Designing a minibinder against the toxin MqsR

This site on MqsR, an mRNA interferase toxin from Escherichia coli, posed a mixed chemical problem. A binder had to satisfy the backbone hydrogen bonds of a strand edge, cover hydrophobic side chains on nearby helices, and accommodate arginines, with their greasy stems and charged tips.

Target sequence: MEKRTPHTRLSQVKKLVNAGQVRTTRSALLNADELGLDFDGMCNVIIGLSESDFYKSMTTYSDHTIWQDVYRPRLVTGQVYLKITVIHDVLIVSFKEK

Starting minibinder, 86 residues: DDDEDEEEPKFNEDGTVTLRRLLRIAVRVLRQHGIIVDDSDPHSEITLAKVNGNWSLRAYSLEDLNHPGKLHVIIDSKGNVIAVRQ

Computed backbone of the complex, before any changes:
């Protein structure tokens, strides 16, 4: 399933990240490293998001109750495809060059 | 990136463990506790967070990625495993 509105408000996402309630998948961490960003850099990208960076929200293939919000921020190095899930904390699911 | 031998740096310029070495330590600790993370399998994931300079790592199957993992590993900024919890 897909929708054109965020499942989790961006202000809440930023609040969680600022409070340190954020983790990453290994694959997202490795991809960010290739773009010159460490974990703190990934968090800073999220903090710098605007609502206009939002692309879509979609459910996971295996569990239609879990929504993933996709943002496409444009960084100095290029556009990034950023996918997050928010259940209790922010999980960075994907972080890769578009 | 399987080649960890002669030319792999162990530390960044600031003295912290390199990402490559961190992840190899993580996979080794998980294997020692019976958890296989296959980096060629997109369904085999772990999660990491950085908390006060330490790495908090949890191992999941993909269907459990949004739940607390069964094993919790703490690795300090130098790559030392300082806690392993069930």
């Amino acid at each position: 399933m897909e929708k054109r509105t965020p499942h989790t408000r961006l202000s809440q996402v930023k609040k969680l990240v600022n409070a340190g309630q954020v983790r990453t998948t290994r694959s997202a961490l490795l991809n960010a490293d290739e773009l010159g960003l460490d974990f703190d850099g990934m968090c800073n990208v999220i903090i710098g998001l605007s609502e206009s960076d939002f692309y879509k929200s979609m459910t996971t293939y295996s569990d239609h109750t879990i929504w993933q919000d996709v943002y496409r921020p444009r960084l100095v190095t290029g556009q990034v495809y950023l996918k997050i899930t928010v259940i209790h904390d922010v999980l960075i699911v994907s972080f890769k060059e578009k | 990136d399987d080649d960890e031998d002669e030319e792999e740096p162990k530390f960044n310029e600031d003295g912290t463990v390199t990402l490559r070495r961190l992840l190899r330590i993580a996979v080794r600790v998980l294997r020692q506790h019976g958890i296989i993370v296959d980096d060629s399998d997109p369904h085999s994931e772990i999660t990491l967070a950085k908390v006060n300079g330490n790495w908090s790592l949890r191992a999941y199957s993909l269907e459990d990625l949004n739940h607390p993992g069964k094993l919790h590993v703490i690795i300090d900024s130098k790559g030392n495993v300082i806690a392993v919890r069930q």

At the start, the binder's first strand paired with the target backbone at T24 and R26, and its first helix lay against target R26, L29, L30 and D33. All structures and binding effects here were computed, and would need confirming by experiment. Each variant changed binder residues in the best design so far, the incumbent.

1. The binder bearing L23F and L48A was predicted to hold the target better than the starting design, and became the incumbent. In the first helix, leucine 23 had touched target R26 and L30, whereas phenylalanine lay against R26 and L29. On the first strand, A48 gave up leucine's contacts with that same pair but kept the backbone hydrogen bond to target T24. The ring may have filled space vacated by L48, though neither change was tested alone.

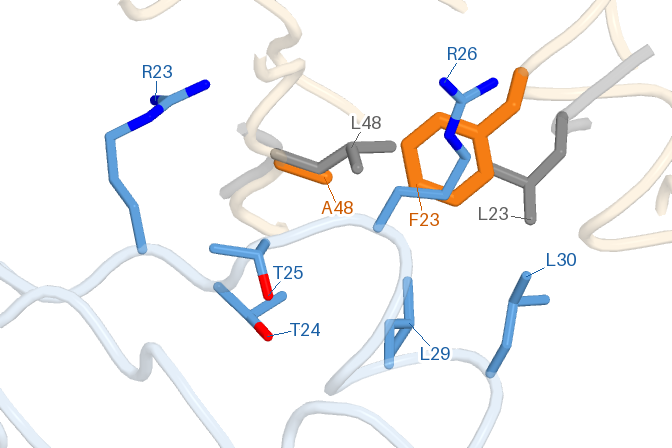
L23F and L48A, with old side chains in gray and new ones in orange, beside target T24, R26, L29 and L30 in blue. Throughout, dashed lines are the polar contacts of just the one model drawn; the text counts only contacts that most of the models share.

2. After V27D and L65M, computed binding was slightly weaker than the incumbent's. In the first helix, V27 had only grazed target R26, and aspartate found no lasting partner. Loop residue 65 moved from target I66 and I87 to T85, I87 and L91. Target R26 lost its salt bridge to binder D39 and its backbone pairing with binder I46, which may have outweighed the new packing.

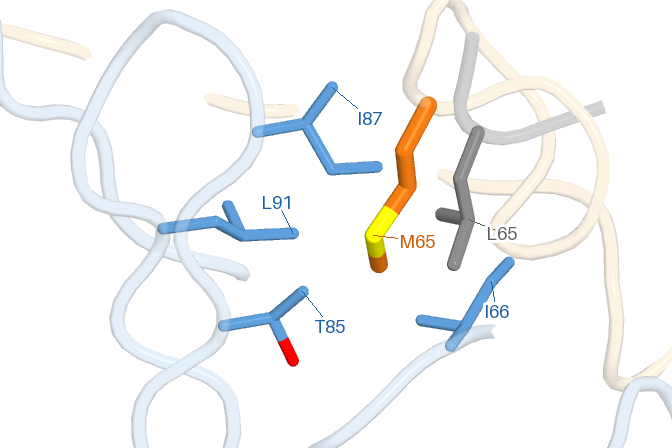
L65M with target I66, T85, I87 and L91.

3. The variant with I46E and A49W was modelled as probably looser than the incumbent. On the first strand, E46 kept isoleucine's backbone bond and packing with target R26 and added a salt bridge, while W49 touched target R23 as alanine had. Binder D39 lost its own bridge to R26, so the glutamate may merely have replaced an existing partner. Binder T47 also left target L91.

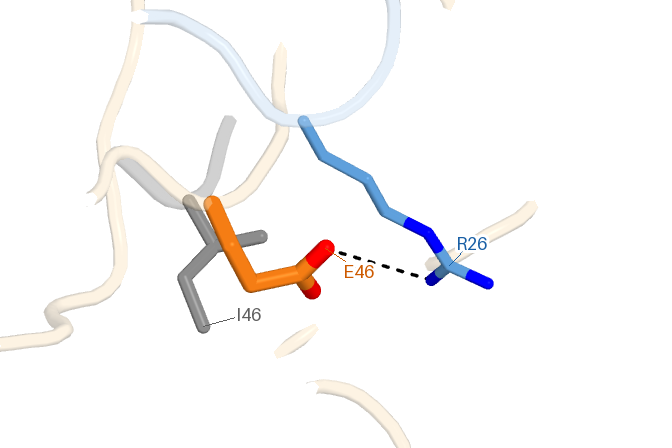
I46E beside target R26.

4. F23A was predicted to reduce affinity greatly. Alanine still reached target R26 from the helix but no longer L29, and binder L19 lost target L30. New contacts from binder R20 to target L30 and E34 did not compensate. This lone change isolated the phenyl ring, whose value probably lay in covering the hydrophobic face of the target helix.

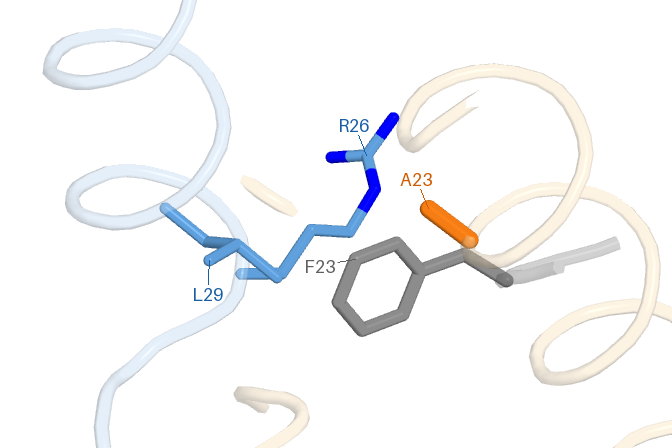
F23A with target R26 and L29.

5. Carrying T47L and A49T, the binder was expected to stick about as well as the incumbent, which stayed. On the first strand, T47 had hydrogen-bonded to target R23 and touched T24 and L91; leucine instead rested against R23 and T25. Threonine 49 kept alanine's contact with R23 and added a hydrogen bond to the backbone of target V22. Gains and losses may have cancelled.

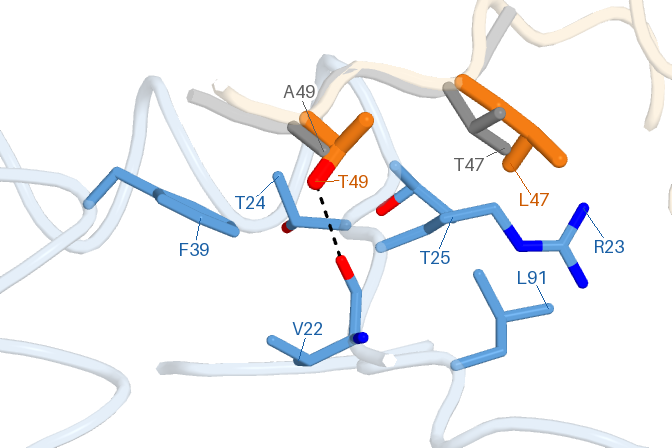
T47L and A49T with target V22, R23, T24, T25 and L91.

6. Modelled binding after A49Y and H72E was on par with the incumbent's, and neither change was kept. Tyrosine extended position 49's reach from target R23 to F39 as well, but binder K50 lost that phenylalanine, suggesting an exchange with little net gain. Position 72, on the third strand, made no persistent target contact with either side chain.

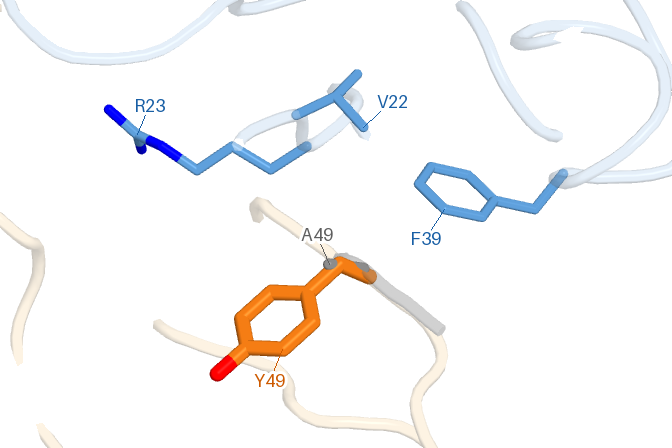
A49Y with target V22, R23 and F39.

7. With T47N and A49D, the prediction pointed to a looser complex than the incumbent's. Asparagine preserved the hydrogen bond to target R23 and lay against it, but lost threonine's contacts with target T24 and L91. Aspartate, like alanine, touched R23, yet formed no salt bridge. These polar groups may have shed water for too little return.

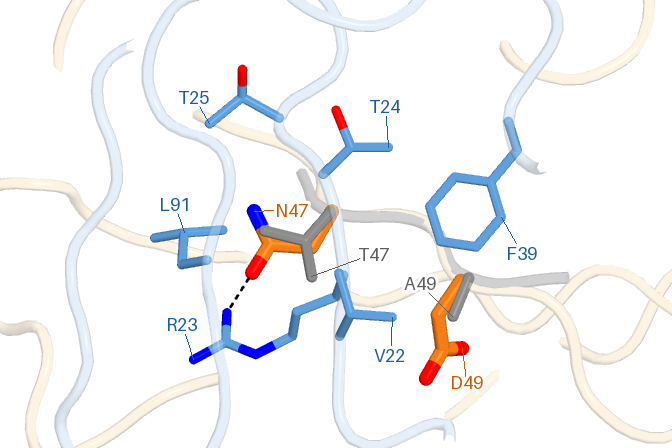
T47N and A49D with target R23, T24 and L91.

8. E7D and S56V together were computed to be neutral for affinity, and were not carried forward. Neither position, in a loop and the second strand respectively, engaged the target steadily before or after. Contacts shifted elsewhere, with binder L62 gaining target T60 and binder T47 losing target L91, to no evident net effect.

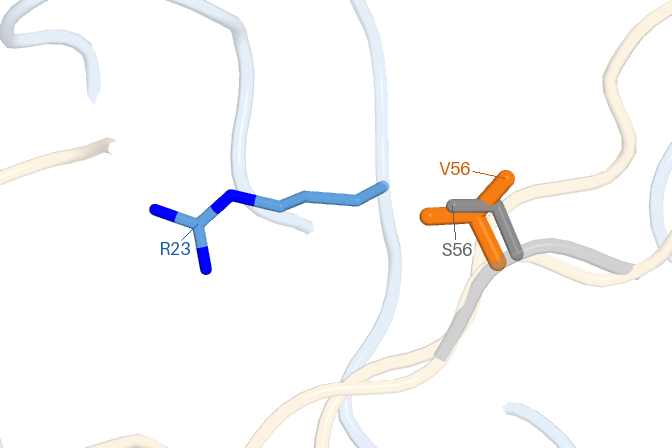
S56V with target R23.

9. The binder with T47L and R58Q was predicted to grip slightly better than the incumbent, and replaced it. On the second strand, R58 had pressed a positive charge close to target R23; glutamine offered a hydrogen bond instead. L47 gave up threonine's bond to R23 and packed against target R23, T25 and L91. Relief of repulsion was a plausible explanation, since T47L had brought no gain alongside A49T, but R58Q was never tested alone.

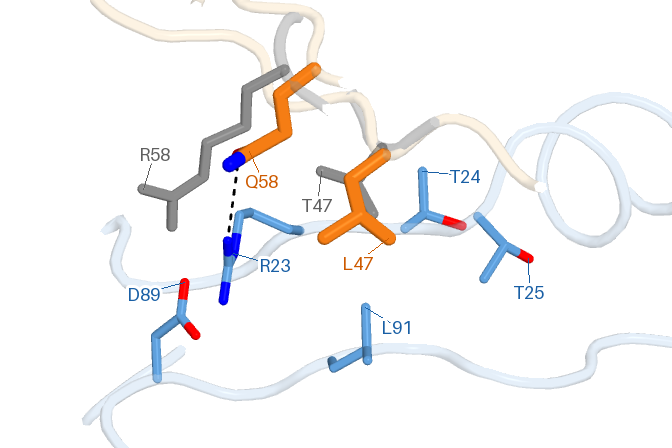
T47L and R58Q with target R23, T24, T25 and L91.

10. Following L62N and P68E, predicted binding matched that of the new incumbent, which was retained. Both loop positions gained interactions: N62 made a backbone hydrogen bond with target S62 where leucine had no regular contact, and E68 formed a salt bridge with target R23, which proline had only brushed. Binder E45, however, lost its hydrogen bonds to target R26 and S27, possibly offsetting them.

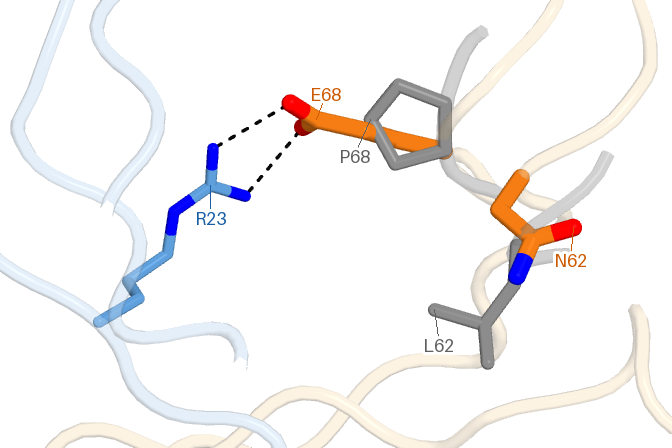
L62N and P68E with target R23.

11. The variant with E45D and L47I was probably indistinguishable from the incumbent in modelled affinity, and was set aside. On the first strand, the shorter acid lost contact with target T25 and the backbone of R26 and S27, but kept a hydrogen bond to S27 and gained a salt bridge with R26. Isoleucine covered target R23, T25 and L91 as leucine had, apparently an adequate substitute.

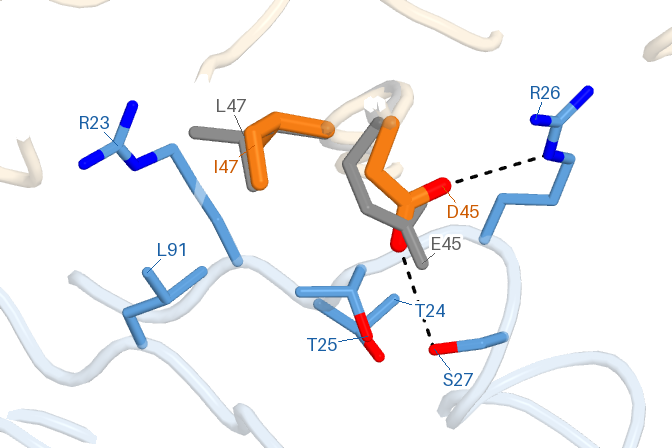
E45D and L47I with target R23, T25, R26, S27 and L91.

12. E45D paired with L47T slightly lowered predicted affinity relative to the incumbent. D45 again bridged to target R26, this time without bonding to S27. Threonine traded target T25 for T24 and recovered its hydrogen bond to target R23, while binder Q58 lost its own. As this variant differed from the preceding one only at 47, it suggested a mild preference there for a hydrophobic side chain in this background.

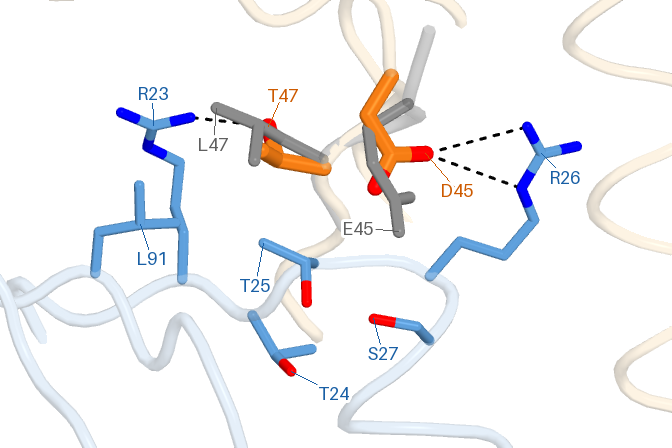
E45D and L47T with target R23, T24, T25, R26 and L91.

13. Bearing F23W and E63L, the binder was expected to hold the target far less well than the incumbent. Tryptophan touched target R26 and L29 but not L30, which phenylalanine also reached in this incumbent. In the loop, L63 lost glutamate's backbone hydrogen bond with target S62, and binder E45 came away from target T25 and S27. The larger ring may have disturbed the fit, although its effect could not be separated from that of E63L.

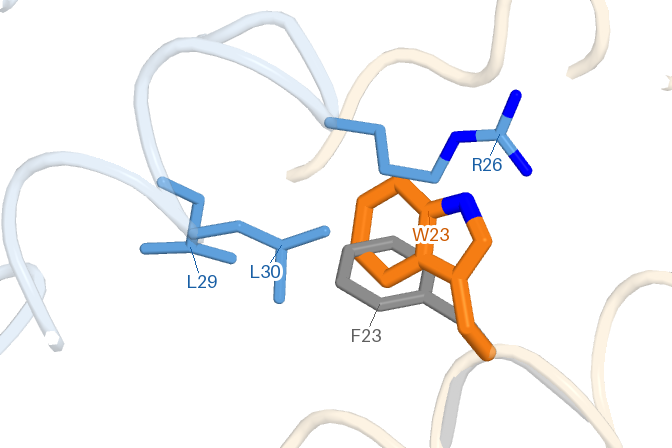
F23W with target R26, L29 and L30.

14. Computed binding after Y60L was better than the incumbent's, and the change was kept. On the second strand, tyrosine had rested on target L91, whereas leucine only skimmed target T25. Binder N66 gained target I87, and binder L65 lost target I66. These contacts did not readily explain the improvement.

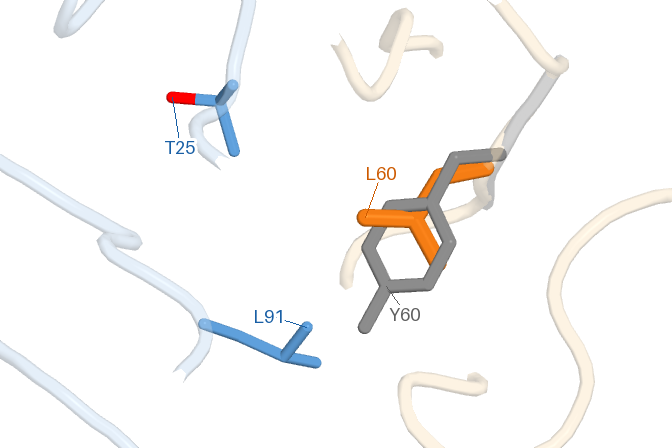
Y60L with target T25 and L91.

This last variant was the best overall. It carried L23F, T47L, L48A, R58Q and Y60L, had a confidently modelled interface, and was predicted to bind far better than the start.

Final sequence: DDDEDEEEPKFNEDGTVTLRRLFRIAVRVLRQHGIIVDDSDPHSEILAAKVNGNWSLQALSLEDLNHPGKLHVIIDSKGNVIAVRQ

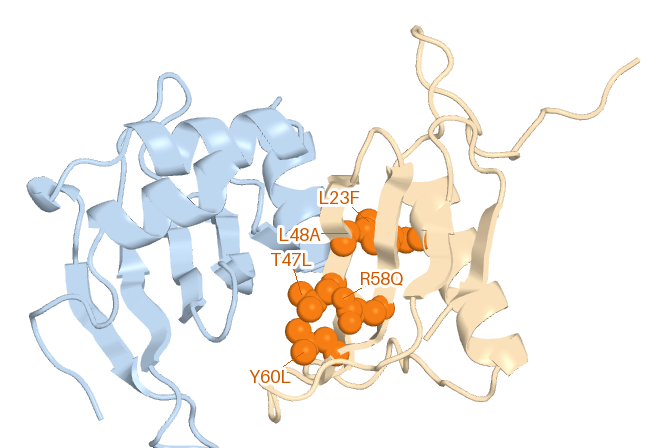
The final complex, with the target in pale blue, the binder in pale orange and side chains that differ from the start as orange spheres.

The predictions favored a binder whose first strand paired with target R26 and T24 through the backbone at positions 46 and 48, while binder L19, F23 and W55 covered target L29, L30 and F39. Phenylalanine at 23, accompanied by a small residue at 48, was the clearest preference. Around target R23, they favored leucine or isoleucine at binder 47 together with a neutral hydrogen-bonding glutamine at 58, and they preferred leucine to tyrosine at 60. Acids at binder 39 and 45 served target R26 and S27 in the best model.

The predictions argued strongly against alanine at binder 23. On the less certain evidence of paired changes, they also discouraged tryptophan there, arginine at 58, and asparagine at 47 with aspartate at 49. An added salt bridge to either target arginine was no guarantee of tighter predicted binding, and each came with the loss of existing contacts.